User: The target is a HEAT repeat-containing protein from Achromobacter sp. MFA1 R4, and the binder is a nanobody, each numbered sequentially.

Target: MANLYTKSEIERLLGSTDRSVVADALLNLCFNSDDPEWILDKCIQAIKDGGDDEIKGLAITCIGHVARMHKRIDRNRVMPILDRELDNPVLSGRAQDALDDIDQFVE

Starting design: QVQLVESGGGLVQSGDSLRLSCTASGRTISSIYLGWYRQAPGKRRELVADIRRDGKTNYADSVKGRFTISRDNTKDTVYLQMNSLKPEDTAVYYCNAIDASDFQEYWGKGTQVTVSS

Computed backbone of the complex, before any changes:
Amino acid sequence: MANLYTKSEIERLLGSTDRSVVADALLNLCFNSDDPEWILDKCIQAIKDGGDDEIKGLAITCIGHVARMHKRIDRNRVMPILDRELDNPVLSGRAQDALDDIDQFVE
Amino acid sequence: QVQLVESGGGLVQSGDSLRLSCTASGRTISSIYLGWYRQAPGKRRELVADIRRDGKTNYADSVKGRFTISRDNTKDTVYLQMNSLKPEDTAVYYCNAIDASDFQEYWGKGTQVTVSS
């Protein structure tokens, strides 16, 4: 969906009980925002608040995309989260992919 | 399980064109994100172009105006039309996708593009 959402609208959609609404909001913020710090805030929040491994996984993948697109990421904020998810057998592959993105793309 | 399969690579001369394509194998996917990346020897993998399900595109500055990404949702295939190729475009080109059903990311094994001067 090619919608131009404000940050406020995205933040409301991220609070939805409908996981497809949350996923669409994550994809919108990840690919349509020029604000990498805000993208990172929302991805970290989704990982910390998530009871849904698919939503957490998408947020982890979005962290990797921040590294690819912006070539900068606050490692102090993301590394503990990604390292923790390496121990999660459902999410470990996605966590490793995001770590690889940080290694490959961040200057 | 799902494997992205690139094709269309090869050896060409400077100034030539090539068209790369990428299709999922295993099961059909419905991609919310499709991207082309490349990696030259001794360099980091870099984004070349991407396209979202809504048709929005993004290009690296080094290829803007020469390369065109497109998608055919009926075939779940992404294309990279590469015109005015230069020796610095020599790389392995990788397809990348995020599937709408499970939000998982998939990578292809890559296809070699070599541009001789």
């Amino acid at each position: 969906m090619a919608n131009l959402y404000t940050k406020s609208e995205i933040e409301r959609l991220l609070g939805s009980t409908d996981r497809s609404v949350v996923a669409d909001a994550l994809l919108n913020l990840c690919f349509n925002s020029d604000d990498p710090e805000w993208i990172l805030d929302k991805c970290i929040q989704a990982i910390k608040d998530g009871g849904d491994d698919e939503i957490k996984g998408l947020a982890i993948t979005c962290i990797g995309h921040v590294a690819r697109m912006h070539k900068r990421i606050d490692r102090n904020r993301v590394m503990p989260i990604l390292d923790r998810e390496l121990d999660n057998p459902v999410l470990s592959g996605r966590a490793q992919d995001a770590l690889d993105d940080i290694d490959q793309f961040v200057e | 399980q799902v494997q992205l399969v690139e094709s269309g690579g090869g050896l060409v001369q400077s100034g030539d064109s090539l068209r790369l394509s990428c299709t999922a194998s295993g099961r059909t996917i419905s991609s919310i994100y499709l991207g082309w990346y490349r990696q030259a020897p001794g360099k980091r993998r870099e984004l070349v172009a991407d396209i979202r399900r809504d048709g929005k595109t993004n290009y690296a500055d080094s290829v803007k105006g020469r390369f065109t990404i497109s998608r055919d949702n009926t075939k779940d295939t992404v294309y990279l039309q590469m015109n005015s190729l230069k020796p610095e475009d020599t790389a392995v080109y990788y397809c990348n996708a995020i599937d709408a059903s499970d939000f998982q990311e998939y990578w292809g094994k890559g296809t070699q593009v070599t541009v001789s001067s």

How does the binder sit?

Expert: It has no reliably predicted position on the target. All structures and binding changes here are computed, not measured in the lab.

User: Is binding preserved with Y33K, in the binder's CDR1?

Expert: No, predicted binding is reduced. Lysine replaces an aromatic ring with a flexible, charged chain, but neither version docks convincingly, so contacts cannot explain the drop.

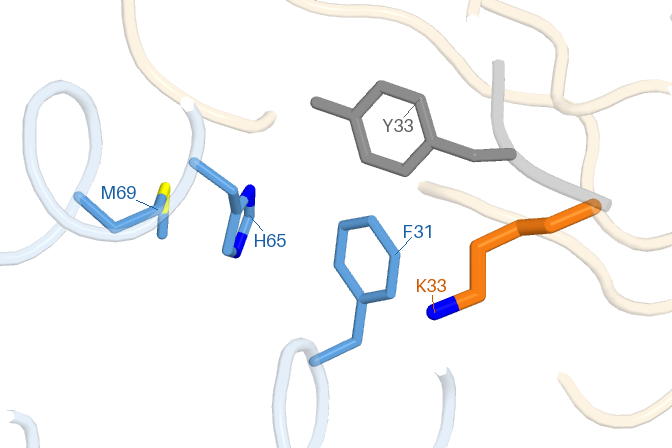
Y33K near target F31, H65 and M69, with the old side chain gray, the new one orange and target residues blue. In every panel, a dashed line is a polar contact in that particular model; only those that persist from model to model count as bonds in the text.

User: Can D50R, in CDR2, out-bind the parent sequence?

Expert: No, it is predicted to fall short. The charge reverses and the placement remains uncertain.

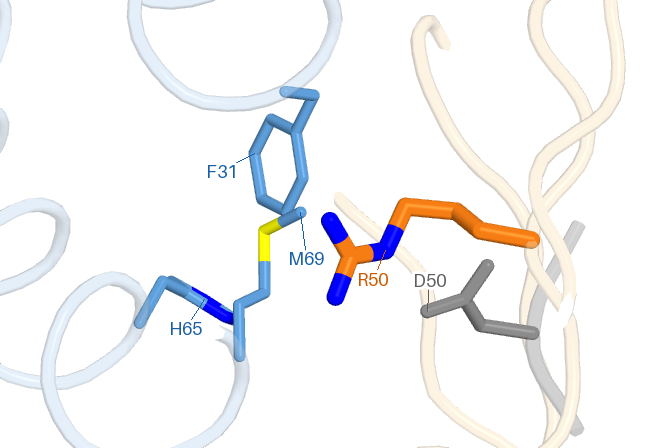
D50R near target F31, H65 and M69.

User: With Y33L plus K56N in CDR2, is the hold firmer?

Expert: No, about as firm as before in the model. Shedding a ring and a positive charge leaves the pose unresolved, and the parent sequence stays.

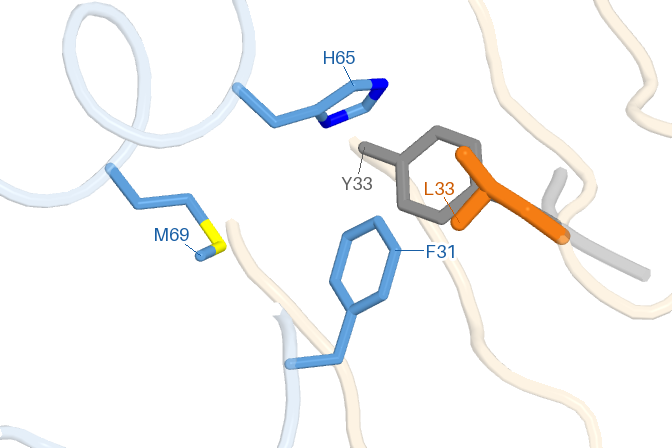
Y33L near target F31, H65 and M69.

User: Does I98R, in CDR3, strengthen or weaken binding?

Expert: It is predicted to weaken it. A hydrophobic side chain becomes charged, with no dependable contacts to compare.

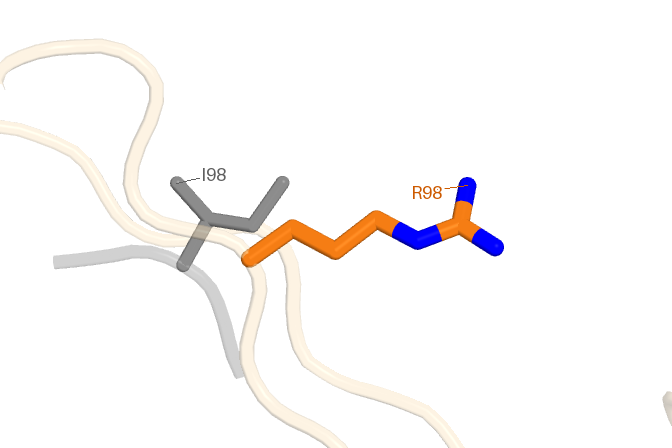
I98R, with the old binder laid onto the new pose and no target residue close enough to draw.

User: What would you expect from R52S, in CDR2?

Expert: Expect much stronger binding. A defined pose emerges, with serine hydrogen-bonding to target N32. The long arginine may have crowded this spot. This variant becomes the parent sequence.

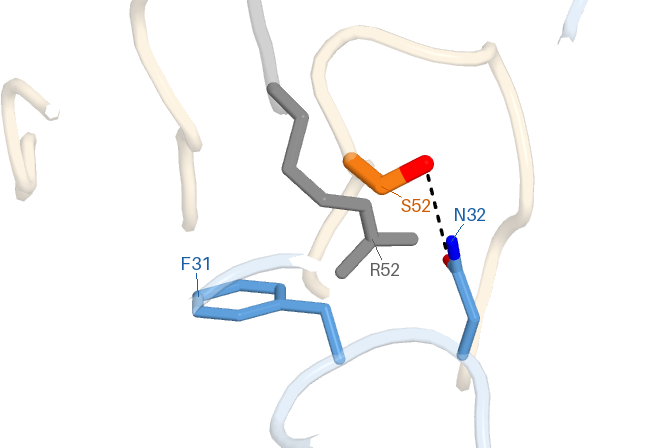
R52S near target F31 and N32.

User: What follows from D99Y with F103Y, both in CDR3?

Expert: Decline, as predicted. Position 99 still only grazes target L27. Tyrosine at 103 keeps most of phenylalanine's contacts but loses target R19, and binder Y33 leaves target N28. Either substitution could be responsible.

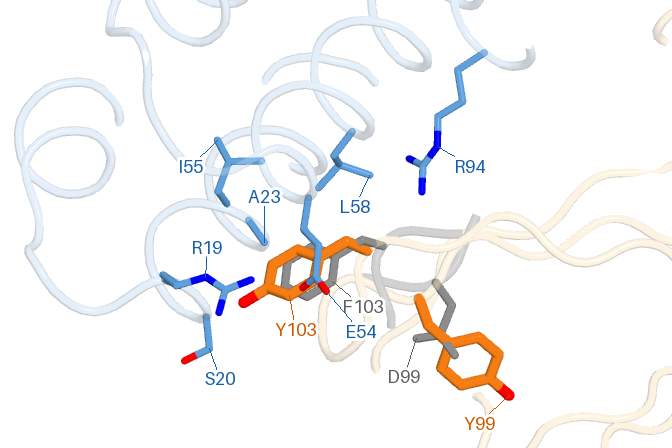
F103Y and D99Y, with target residues including R19, A23, E54 and I55.

User: Is binding preserved with S52N and F103W?

Expert: No, the model has it reduced. Asparagine keeps the hydrogen bond to target N32. Tryptophan reaches target S20 and L58 but loses the backbone hydrogen bond to R94. Binder Y33 trades target L27 and N28 for H65, suggesting that the larger side chains shift the binder.

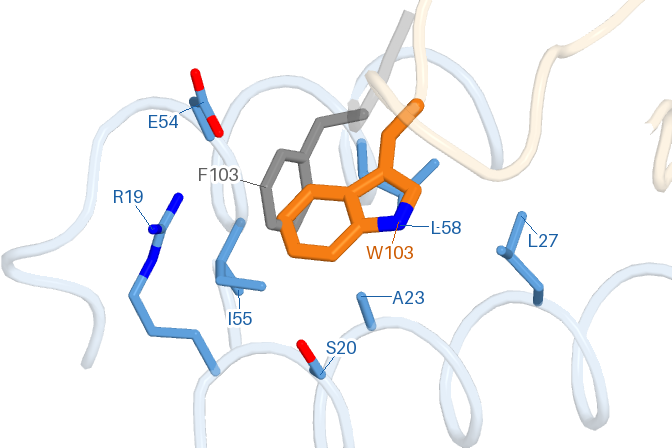
F103W among target R19, S20, A23, E54, I55 and L58.

User: Can I32L in CDR1, with K56R, out-bind the parent sequence?

Expert: Yes, it is predicted to, and both carry forward. Binder position 32 makes no lasting contact either way. Arginine gives up lysine's salt bridge to target D34, but still lies against N32, hydrogen-bonds to its backbone and reaches L4. Binder Y33 also gains a hydrogen bond to target D24. Neither substitution can be credited alone.

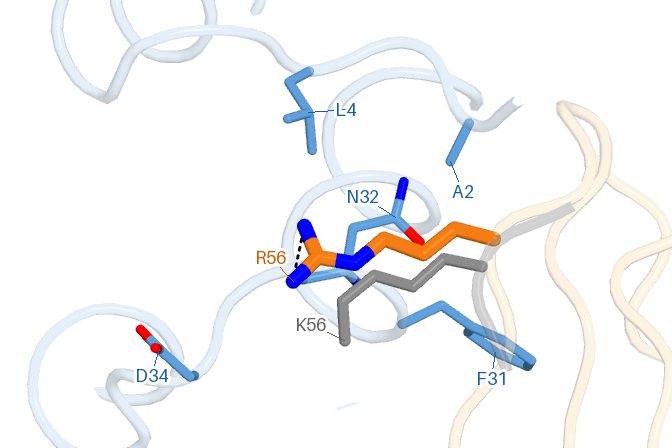
K56R near target L4, N32 and D34.

User: With D99F, is the hold firmer?

Expert: No, the predicted hold is far weaker. Aspartate brushes target L27, while phenylalanine finds no steady partner. Hydrogen bonds from binder Y33, D50 and D54 to target D24, H65 and N28 disappear, so the ring may disturb the loop and its neighbours.

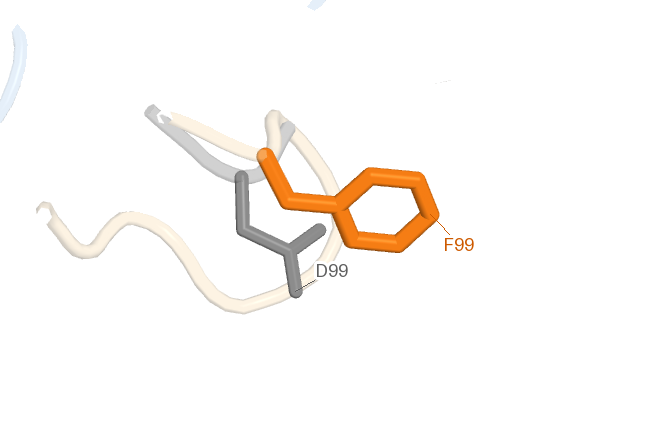
D99F, with no target residue close enough to draw.

User: Do D50Y and N58E, in CDR2, strengthen or weaken binding?

Expert: They are predicted to weaken it greatly. Tyrosine contacts target F31 and M69 but loses aspartate's hydrogen bond to H65. Glutamate abandons asparagine's contacts with F31 and M69, perhaps because charge suits that greasy patch poorly.

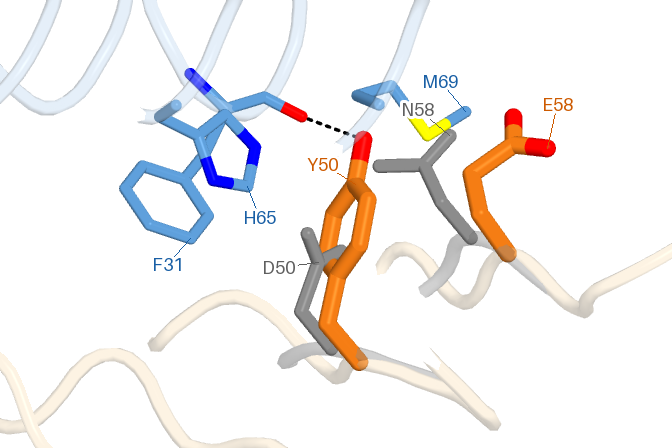
D50Y and N58E near target F31, H65 and M69.

User: What would you expect from Y33M with R56Y?

Expert: Expect much weaker binding, with no trustworthy pose. The substitutions remove both the ring resting on target L27, N28 and F31 and the arginine bonded to N32's backbone.

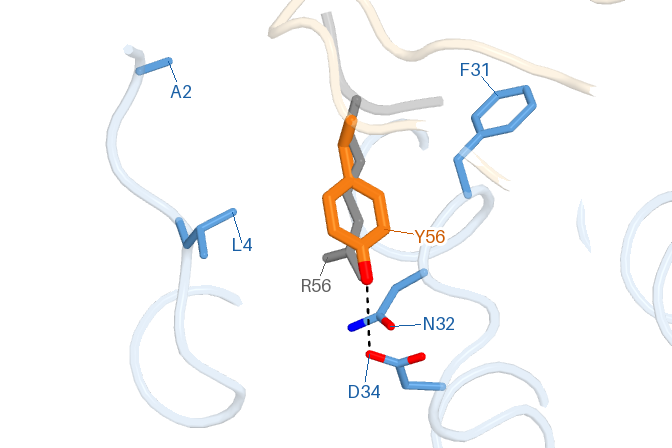
R56Y near target L4, N32 and D34.

User: What follows from N58M with D99S?

Expert: Improvement, in the prediction, and both join the parent sequence. Methionine loses the hydrogen bond to target F31's backbone but stays against M69, plausibly a good hydrophobic match. Serine skims target L27 as aspartate does. Their separate contributions are unknown.

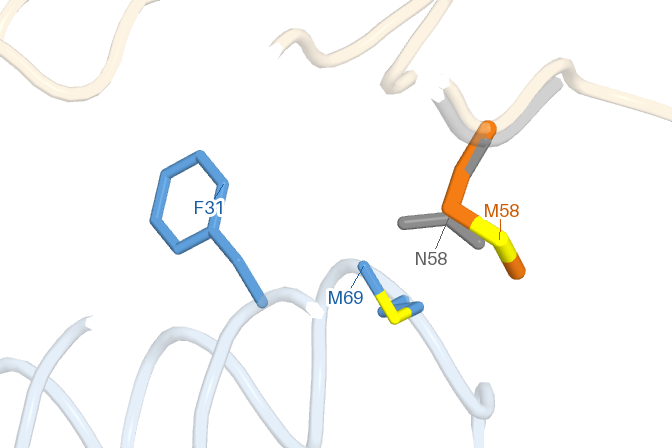
N58M near target F31 and M69.

User: Is binding preserved with F103K?

Expert: No, predicted binding is sharply reduced. Lysine gains a salt bridge to target E54 but loses R19, and binder Y33 loses its bond to target D24. The ion pair apparently cannot replace a ring against target A23, I55 and L58.

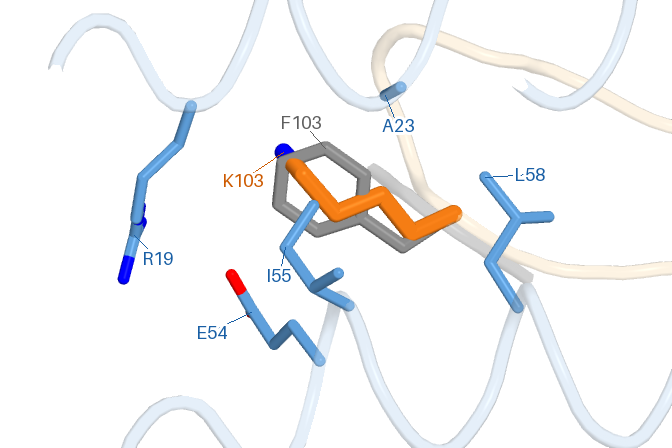
F103K among target R19, A23, E54, I55 and L58.

User: Can E105L, in CDR3, out-bind the parent sequence?

Expert: No, it falls far short in the model, and the pose becomes uncertain. Glutamate lies against target T61 and forms a salt bridge with R68. Leucine cannot pair with that charge, which probably helps anchor the binder.

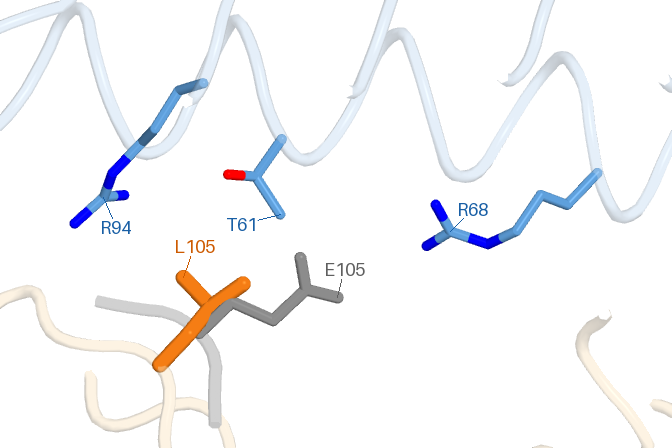
E105L near target T61, R68 and R94.

User: With Y33V and S52W, is the hold firmer?

Expert: No, far less firm by prediction. Valine keeps only target F31, giving up tyrosine's hydrogen bonds to D24 and contact with L27 and N28. Tryptophan extends beyond serine's F31 contact to L27 and N28, but binder D50 loses its bond to target H65.

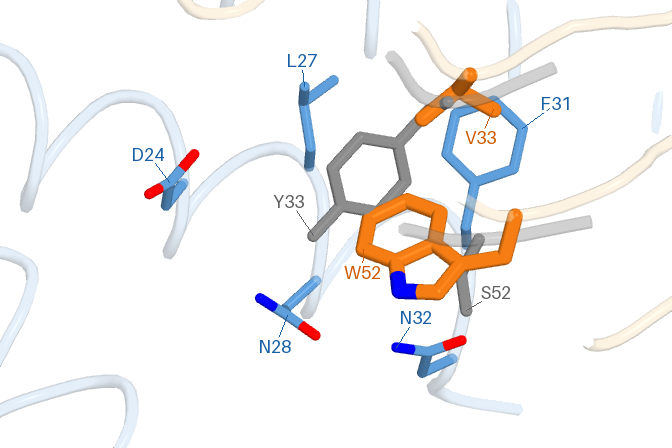
S52W and Y33V near target D24, L27, N28, F31 and N32.

User: Do I51F and R56Y, in CDR2, strengthen or weaken binding?

Expert: They are predicted to weaken it. Position 51 loses its faint contact with target F31. Tyrosine still meets target N32 but lacks arginine's hydrogen bond to its backbone, which may contribute.

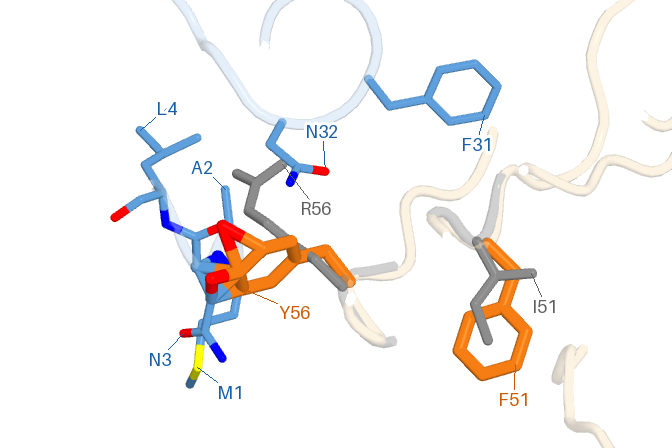
R56Y and I51F near target L4, F31 and N32.

User: What would you expect from D50F with D54V, in CDR2?

Expert: Expect much weaker binding. Phenylalanine touches target F31 and M69 but, like tyrosine here, loses the bond to H65. Valine exchanges glancing contacts with target M1, A2, N28 and N32 for N3. The added hydrophobic contact evidently does not compensate.

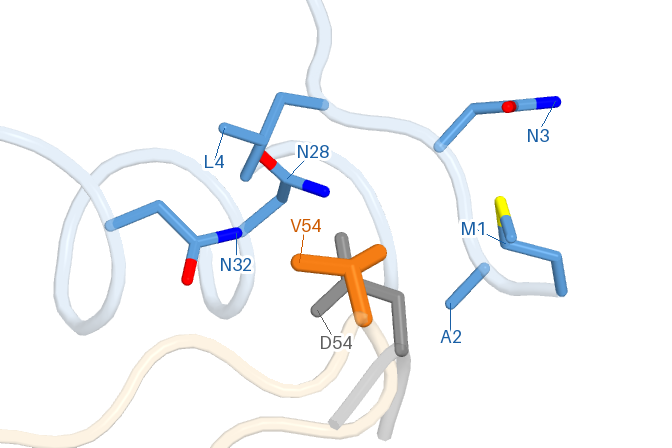
D54V near target M1, A2, N3, N28 and N32.

User: What follows from Y33R?

Expert: Decline, predicted to be steep, with no settled pose. Arginine can donate hydrogen bonds, but probably cannot reproduce tyrosine's fit across target D24, L27, N28 and F31.

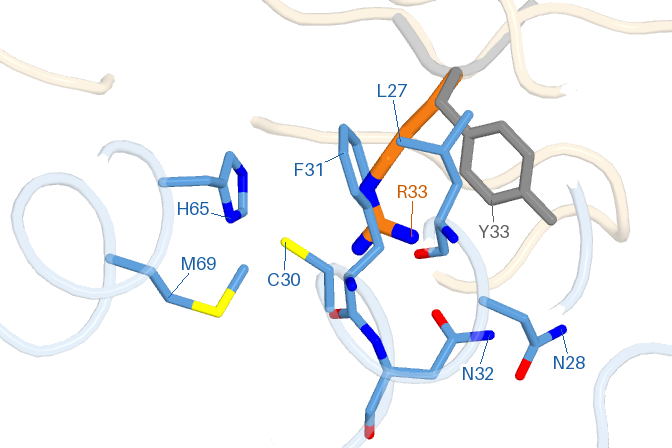
Y33R laid onto the earlier design's pose, near target L27, N28 and F31.

User: Which design comes out best?

Expert: The one carrying I32L, R52S, K56R, N58M and D99S, with a confidently modelled interface and far better predicted binding than the start.

Final design: QVQLVESGGGLVQSGDSLRLSCTASGRTISSLYLGWYRQAPGKRRELVADISRDGRTMYADSVKGRFTISRDNTKDTVYLQMNSLKPEDTAVYYCNAISASDFQEYWGKGTQVTVSS

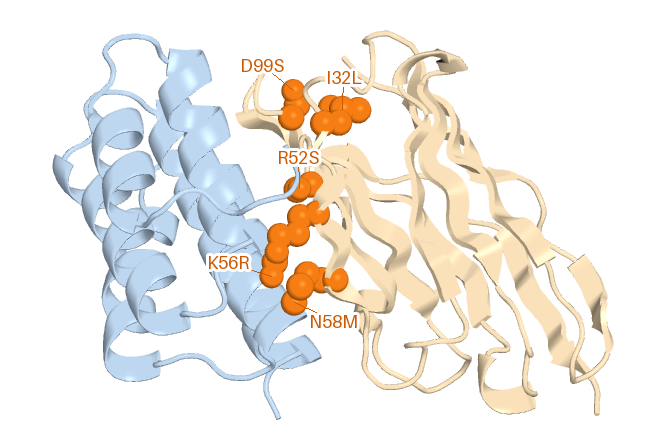
The whole final complex, with the target pale blue, the binder pale orange and side chains that differ from the start as orange spheres.

User: What does this target want from a binder?

Expert: The predictions favor hydrophobic contact across its helices, secured by polar bonds. Binder Y33 covers target L27, N28 and F31 while hydrogen-bonding to D24. Binder F103 fits among target R19, A23, E54, I55 and L58, and binder E105 supplies a negative charge for target R68.

In CDR2, they favor aspartate at 50 for target H65, a small serine at 52 beside F31, arginine at 56 for N32's backbone and methionine at 58 against M69, though the evidence for 56 and 58 comes from paired substitutions. In support, binder R53 pairs with target D24, binder I98 meets target L27 and F31, and framework Y37 bonds to target R68.

They disfavor positive charge at binder positions 33, 52 and 103, aromatic bulk at 99, and removing the acid at 105. Rings at 50 also fare poorly, though only in pairs. Extra contact is not enough when it costs the interface its existing hydrogen bonds.